# Mutating a minibinder against archease

The target is the protein archease from unclassified Deltaproteobacteria.

Target sequence: MGYELVEHTADIGIRVWADDAKGLFEEAARGFFDIITDIKNVTAQIERTVTVRGSGWEEVMVAWLTELLYLYEVKGLLFCDFSVAEADRGKVKGIARGERFNEKRHSIKTVVKAVTYHQLEIREQDGRWHTQIIFDI

Starting binder sequence: NEERERRKKEKEEELEAKYYALWKKLVALEKRKDANSPAVKKKREEVLAMIEAVKKELRAVEAQ

Folding the sequences together gives this model.
Amino acid sequence: MGYELVEHTADIGIRVWADDAKGLFEEAARGFFDIITDIKNVTAQIERTVTVRGSGWEEVMVAWLTELLYLYEVKGLLFCDFSVAEADRGKVKGIARGERFNEKRHSIKTVVKAVTYHQLEIREQDGRWHTQIIFDI
Amino acid sequence: NEERERRKKEKEEELEAKYYALWKKLVALEKRKDANSPAVKKKREEVLAMIEAVKKELRAVEAQ
């Protein structure tokens, strides 16, 4: 006879690559929303300008995705298209395009609680930008 | 009507500031070398619960 404490923690992440920093932030946002919903079912009807700041690439990436998560969770906007106009070690400015969540058209695949800093590193190698982002679900 | 919108905006700004302050705390917990320790994980869960509560309040303000 006995008992066992079972702890289950499921983390999910994305690996992202692009030819420049702007593309990296665009593709990270695209992958992020494709985790949340089937991004193909989201149409680009509403725009939101997003400007975030931080200290270094990793902080700016977390700020970028966290602001997008806020817009989804609080304002009810799902995004499918992203255009980054400015990206550097202290700032990202871009436009996110999507539409208001509609339960008849959109299904939620994953509930993301937080964008994490866990093992986050943004690097450039051989002319390509790379990162891995882990989400708390 | 204008007064109601101003009070709504003030409440929203107050809650947003609290949201981002809690988020900053969450990031700090994630950057710790002992981030995987039970004590830090528990503190992280507490901060996440506070963030969720603030988001619930923000959604309520948004619906007004």

All structures and outcomes here come from computation, not measurement.

## Y20N and L58F

The first mutant paired Y20N in the binder's first helix with L58F in its second, and the predicted effect on binding was strongly unfavorable. Y20 had hydrogen-bonded to target E67, while L58 had rested against target Y70 and V74. The mutant could not be placed reliably on the target, and neither mutation could be blamed alone.

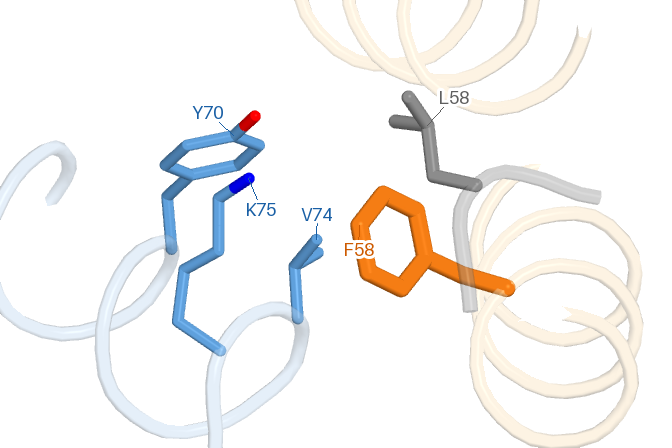
L58F beside target Y70, V74 and K75, with the old side chain in gray, the new one in orange and target residues in blue. These views use one predicted model apiece and draw its polar contacts as dashes; only those that persist from model to model count as bonds in the text.

## E16I

Carrying E16I in its first helix, the binder was predicted to bind more weakly than the starting design. E16 had both touched and hydrogen-bonded to target Y70. Isoleucine's side chain cannot form that bond, a plausible cost, though the mutant's binding position was uncertain.

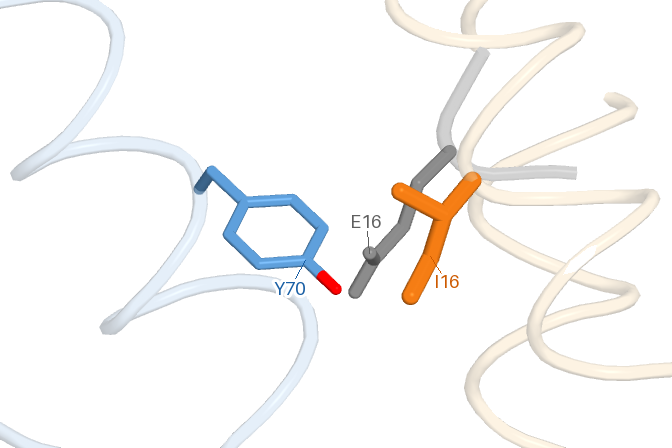
E16I next to target Y70.

## E62R

For E62R, near the end of the second helix, the computed verdict was unfavorable. E62 had formed a salt bridge with target K75. Arginine would replace that attraction with repulsion, although no dependable model of the complex emerged to confirm it.

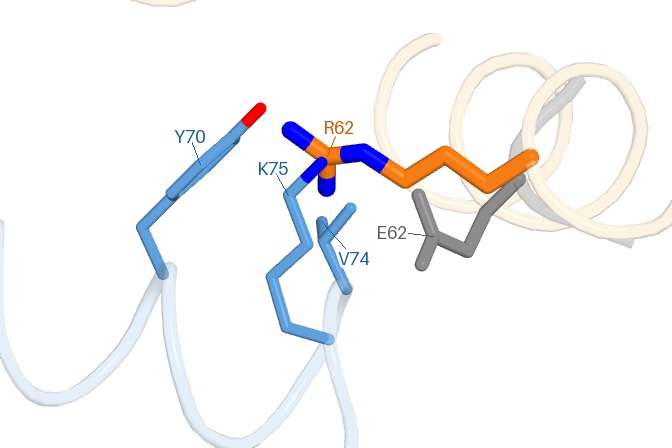
E62R laid onto the earlier design's pose, with target Y70, V74 and K75.

## E16D and Y20F

E16D and Y20F were evaluated together in the first helix, and the prediction was unfavorable. Aspartate shortened the side chain that had reached target Y70, and phenylalanine lacked the hydroxyl for bonding to target E67. Either might have mattered, but the new contacts were unresolved.

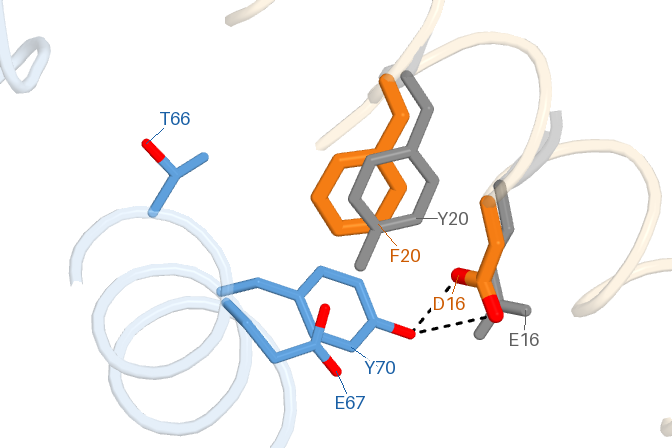
Y20F and E16D with target T66, E67 and Y70.

## L58V

With L58V in the second helix, the modelled interaction was weaker than the starting design's. Valine is hydrophobic but shorter than leucine, so it may have fallen short of target Y70 and V74. The mutant's placement was too uncertain to tell.

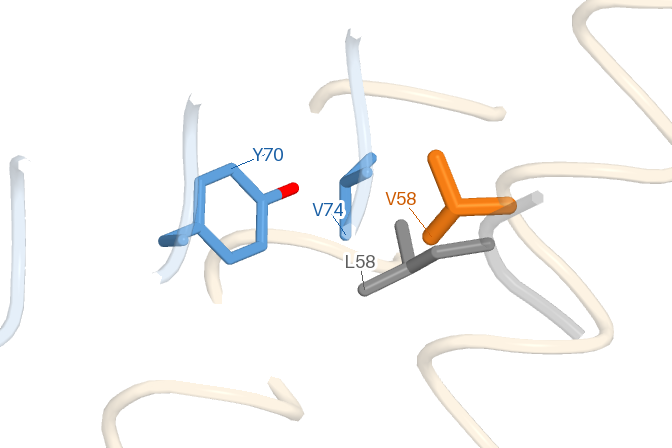
L58V near target Y70 and V74.

## E16F

The predicted verdict on E16F was unfavorable. An aromatic ring could in principle lie against target Y70, but this one offered nothing to replace glutamate's hydrogen bond. No convincing bound arrangement was found, and the starting design stayed ahead.

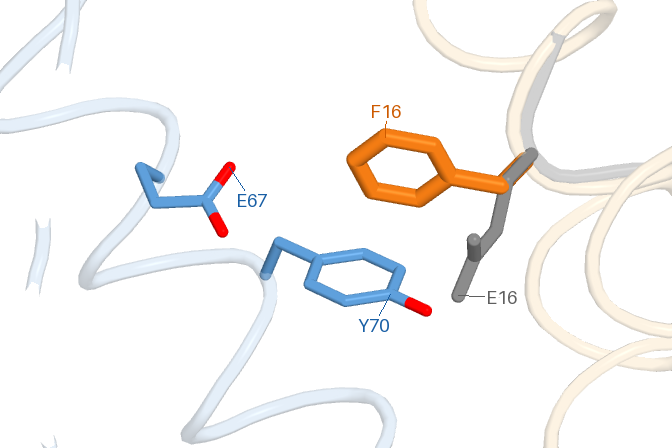
E16F with target E67 and Y70.

## E16Y

When E16Y was evaluated, the predicted effect on binding was favorable. Y16 still lay against target Y70, but its hydrogen bond went to target E67 instead. Binder Y20 gained contact with target T66 and a hydrogen bond to the backbone of target E67. Binder E62 settled against target K75, while binder L58 lost contact with target Y70.

Tyrosine differs from phenylalanine only by a hydroxyl, so that group's bond to the target's carboxylate probably explained their opposite results. This mutant became the best design so far.

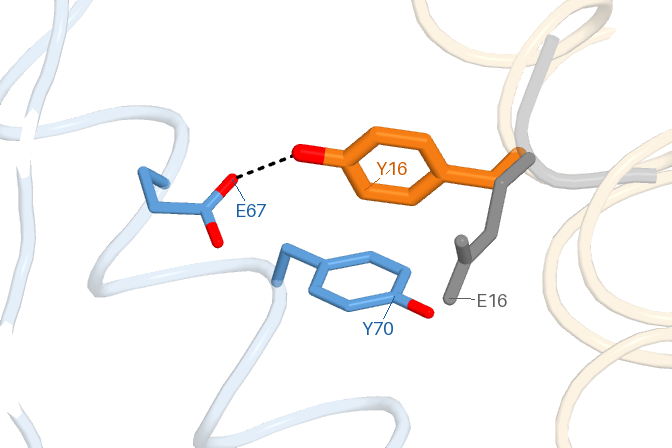
E16Y with target E67 and Y70.

## E30F

Carrying E30F late in the first helix, the binder was expected to bind more weakly than the best design so far. E30 had touched target T116 and Y117 and hydrogen-bonded to the latter's backbone. F30 instead lay against target A114, T116 and D136, and binder R44 lost its salt bridge to D136. The ring's contacts apparently did not repay the lost polar interactions.

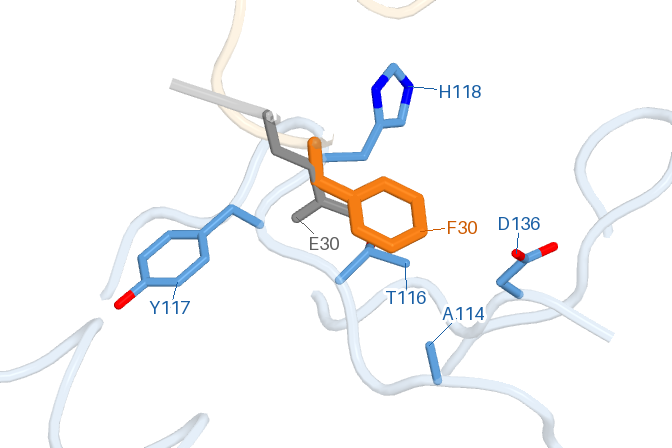
E30F among target A114, T116, Y117, H118 and D136.

## L48G

For L48G, in the second helix, the computed verdict was unfavorable. L48 had only grazed target A114 and D136, and glycine made no lasting contact. Yet the losses spread: binder Y20 and E30 lost their packing against target T116 or T66, E30 with the former and Y20 with the latter, and binder R44 lost its bridge to target D136. Glycine favors helices poorly and may have loosened the scaffold.

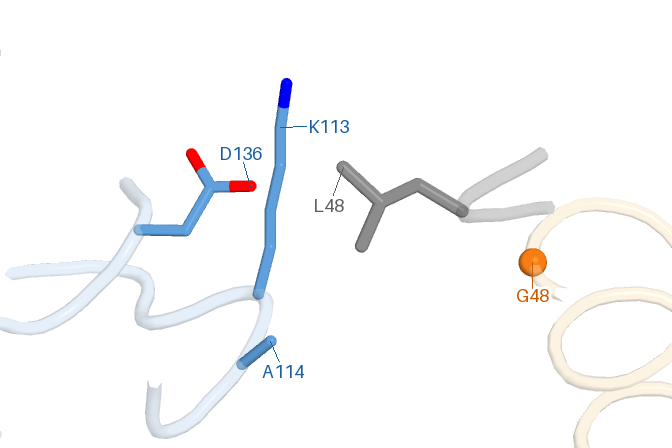
L48G near target K113, A114 and D136.

## R59H

R59H was assessed in the second helix, and the prediction was unfavorable. Histidine kept arginine's hydrogen bond to the backbone of target E73 but no longer packed against that residue. Arginine's long, flexible chain therefore seemed useful beyond the bond itself.

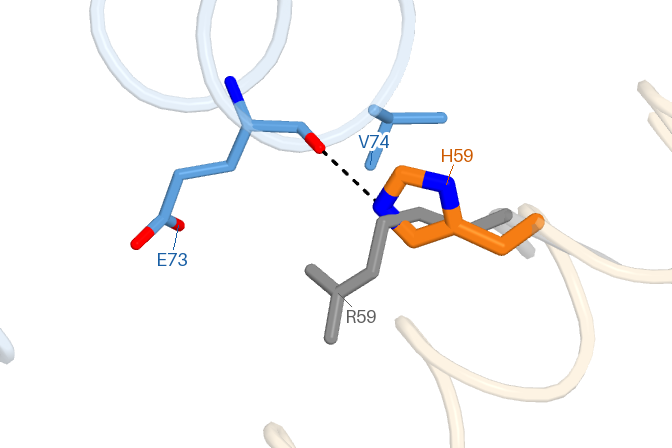
R59H beside target E73 and V74.

## E30I

With E30I, predicted binding was far weaker than that of the best design so far. Isoleucine's side chain cannot hydrogen-bond to the backbone of target Y117 as glutamate had. That may have contributed, but the complex was too uncertain to explain the size of the drop.

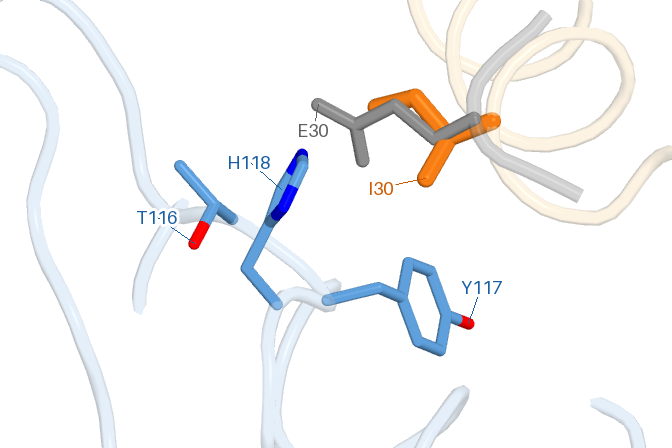
E30I with target T116, Y117 and H118.

## Y16V

The computed verdict on Y16V was strongly unfavorable. Valine still touched target Y70 but gave up the hydrogen bond to target E67. Binder Y20 also lost its contact with target T66 and its bond to the backbone of target E67. As with isoleucine and phenylalanine, hydrophobic character alone appeared insufficient here.

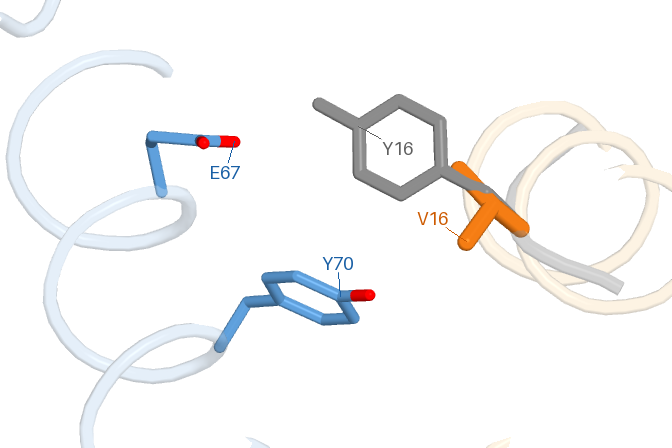
Y16V next to target E67 and Y70.

## R59Y

R59Y was evaluated next, and its predicted effect was unfavorable. Tyrosine only brushed target E73 and V74, keeping neither arginine's packing nor its backbone hydrogen bond. Binder Y20 also lost contact with target T66. Together with R59H, this suggested that rigid rings fit the spot less well than arginine.

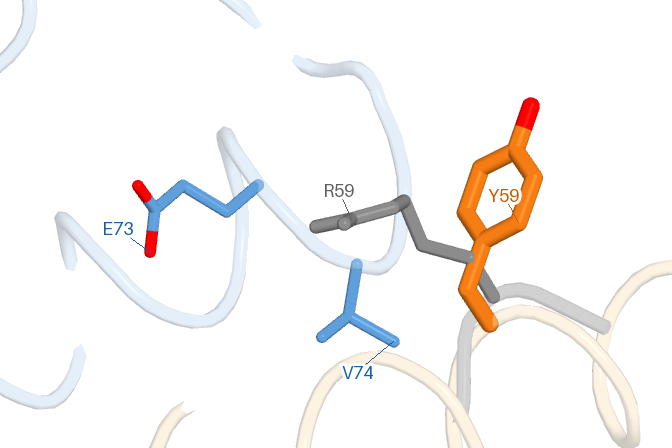
R59Y beside target E73 and V74.

## Y20V and E30D

Carrying both Y20V and E30D in its first helix, the binder was predicted to bind far more strongly than the best design so far. V20 made no consistent target contact, giving up tyrosine's interactions with target T66 and E67. D30 kept the packing and backbone hydrogen bond with target Y117 but left target T116. Meanwhile, binder L58 regained contact with target Y70.

These changes, mostly losses, did not explain so large a gain. Smaller side chains may have let the helices seat better, but neither mutation was tried alone. Both were carried forward alongside E16Y.

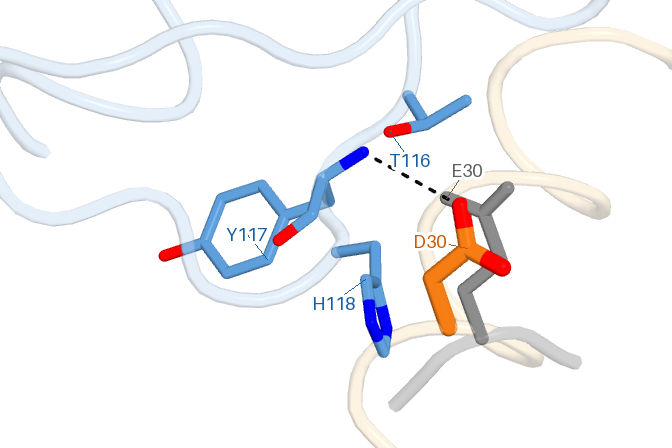
E30D with target T116, Y117 and H118.

## D30F

For D30F, the predicted verdict was strongly unfavorable. Phenylalanine lay against target T116 and Y117 without aspartate's backbone hydrogen bond. Binder Y19 lost contact with target T66, binder R44 lost its bridge to target D136, and binder K55 lost its bond to the backbone of target K113. The ring may have disturbed the fit well beyond its own site.

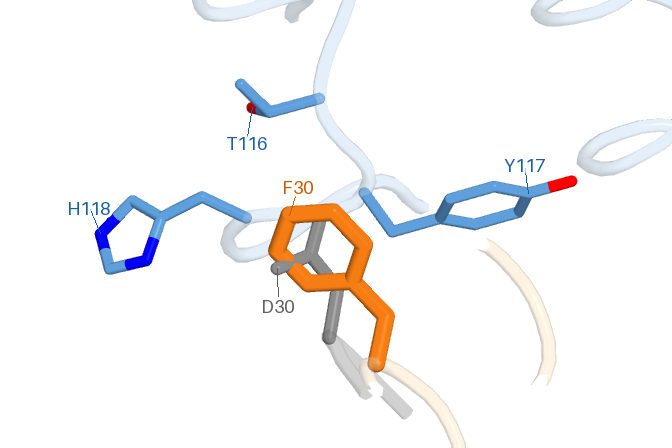
D30F near target T116, Y117 and H118.

## Y19W

Y19W was assessed in the first helix, and the computed effect was neutral. Tryptophan rested against target T66 and Y70 just as tyrosine had, suggesting that this surface accepted either ring. With no clear gain, Y19 stayed.

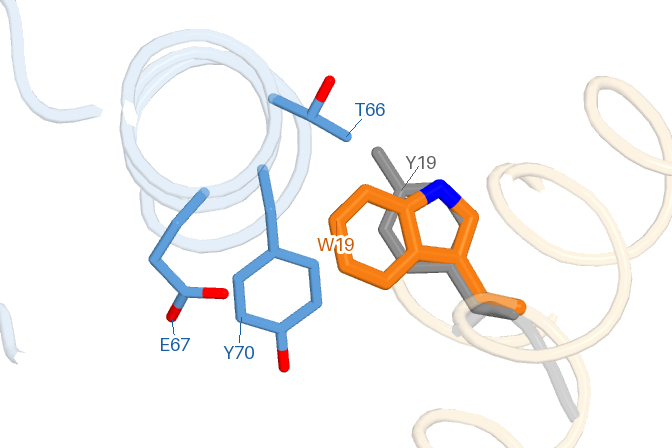
Y19W with target T66, E67 and Y70.

## D30W

With D30W, the modelled interaction was far weaker than that of the best design so far. Tryptophan touched target Y117 and H118 but lost the backbone hydrogen bond. Binder Y19 came away from target T66, and binder K31 from target Y117. As in both F30 mutants, binder R44 lost its bridge to target D136, pointing to a recurring cost of bulk at position 30.

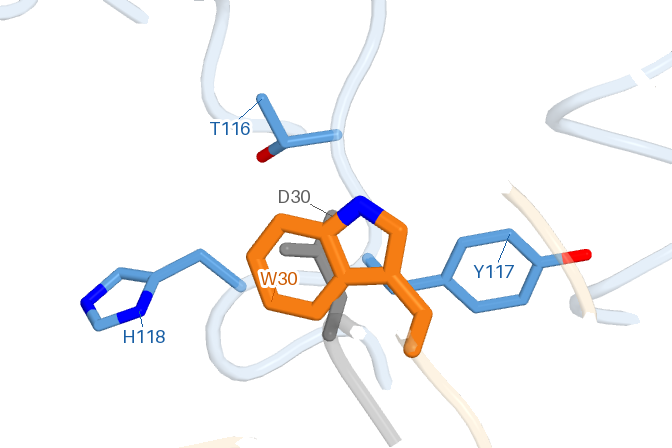
D30W beside target T116, Y117 and H118.

## I51F

The predicted verdict on I51F, in the second helix, was strongly favorable. Isoleucine had made no stable contact with the target, whereas phenylalanine reached target A114. Binder Y19 gained hydrogen bonds to the backbones of target T66 and Y70, and binder V27 met target V62, although binder K31 lost a salt bridge to target E59.

Alanine's small side chain can leave room for a larger partner, so the ring plausibly filled a gap and improved the fit nearby. This mutant became the best design so far.

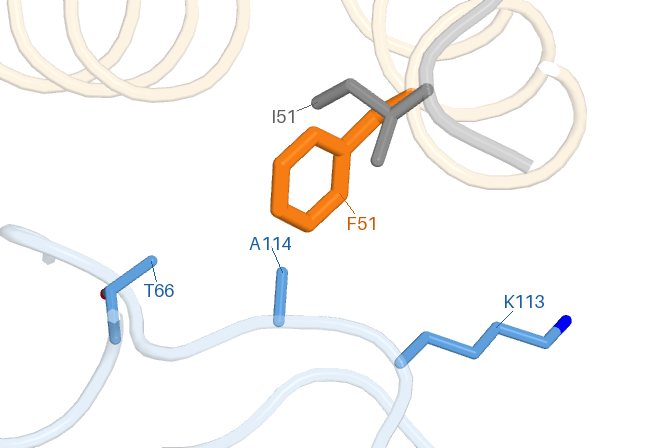
I51F with target T66, K113 and A114.

## E12R

E12R was evaluated in the first helix, and the prediction was neutral. A salt bridge with target K75 gave way to two neighboring positive charges, and binder E62 lost contact with target V74. The contacts did not explain this tolerance, though E62's own bridge to target K75 may have sufficed. The mutation was not kept.

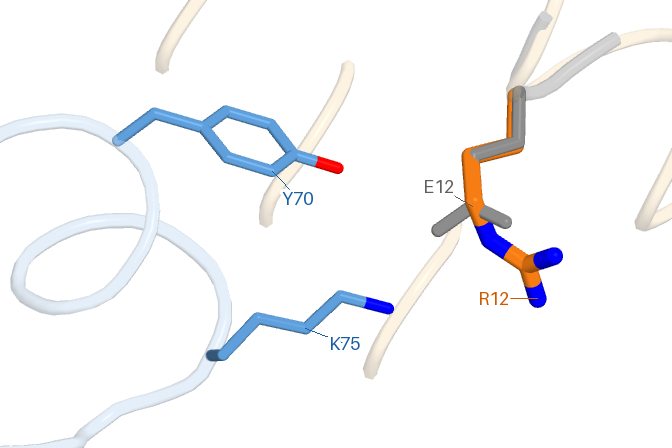
E12R near target Y70 and K75.

## The final design

The best design overall carried E16Y, Y20V, E30D and I51F. Its predicted binding was far better than the starting design's, and its interface was modelled with confidence.

Final binder sequence: NEERERRKKEKEEELYAKYVALWKKLVALDKRKDANSPAVKKKREEVLAMFEAVKKELRAVEAQ

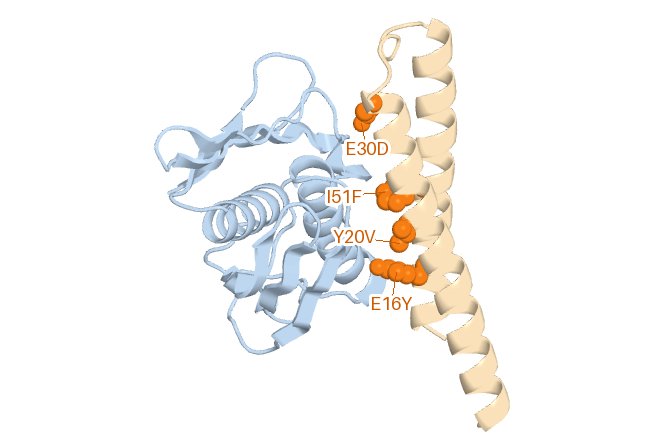
The final complex, with the target in pale blue, the binder in pale orange and the side chains changed by E16Y, Y20V, E30D and I51F as orange spheres.

## What this target wants from a binder

Along the target helix bearing T66, E67 and Y70, the predictions favored aromatic side chains that can also hydrogen-bond. Binder position 16 did best with tyrosine and poorly with purely hydrophobic residues, while position 19 accepted tyrosine or tryptophan. Binder W23, never varied, covered target E59, V62, A63 and T66.

Around target E73, V74 and K75, the predictions favored keeping binder L58, R59 and E62. Shortening the leucine, replacing the arginine with a ring or reversing the glutamate's charge each lowered predicted binding, whereas charge reversal at binder position 12 was tolerated.

On the target's strands and nearby loop, the models preferred phenylalanine at binder position 51, against target A114, and an acidic residue at position 30, bonded to the backbone of target Y117. Aspartate there did best in combination with valine at position 20. The predictions argued against hydrophobic or aromatic residues at position 30 and against glycine at position 48. Every mutant seen to lose the salt bridge between binder R44 and target D136 fared worse, so that pair looks worth preserving.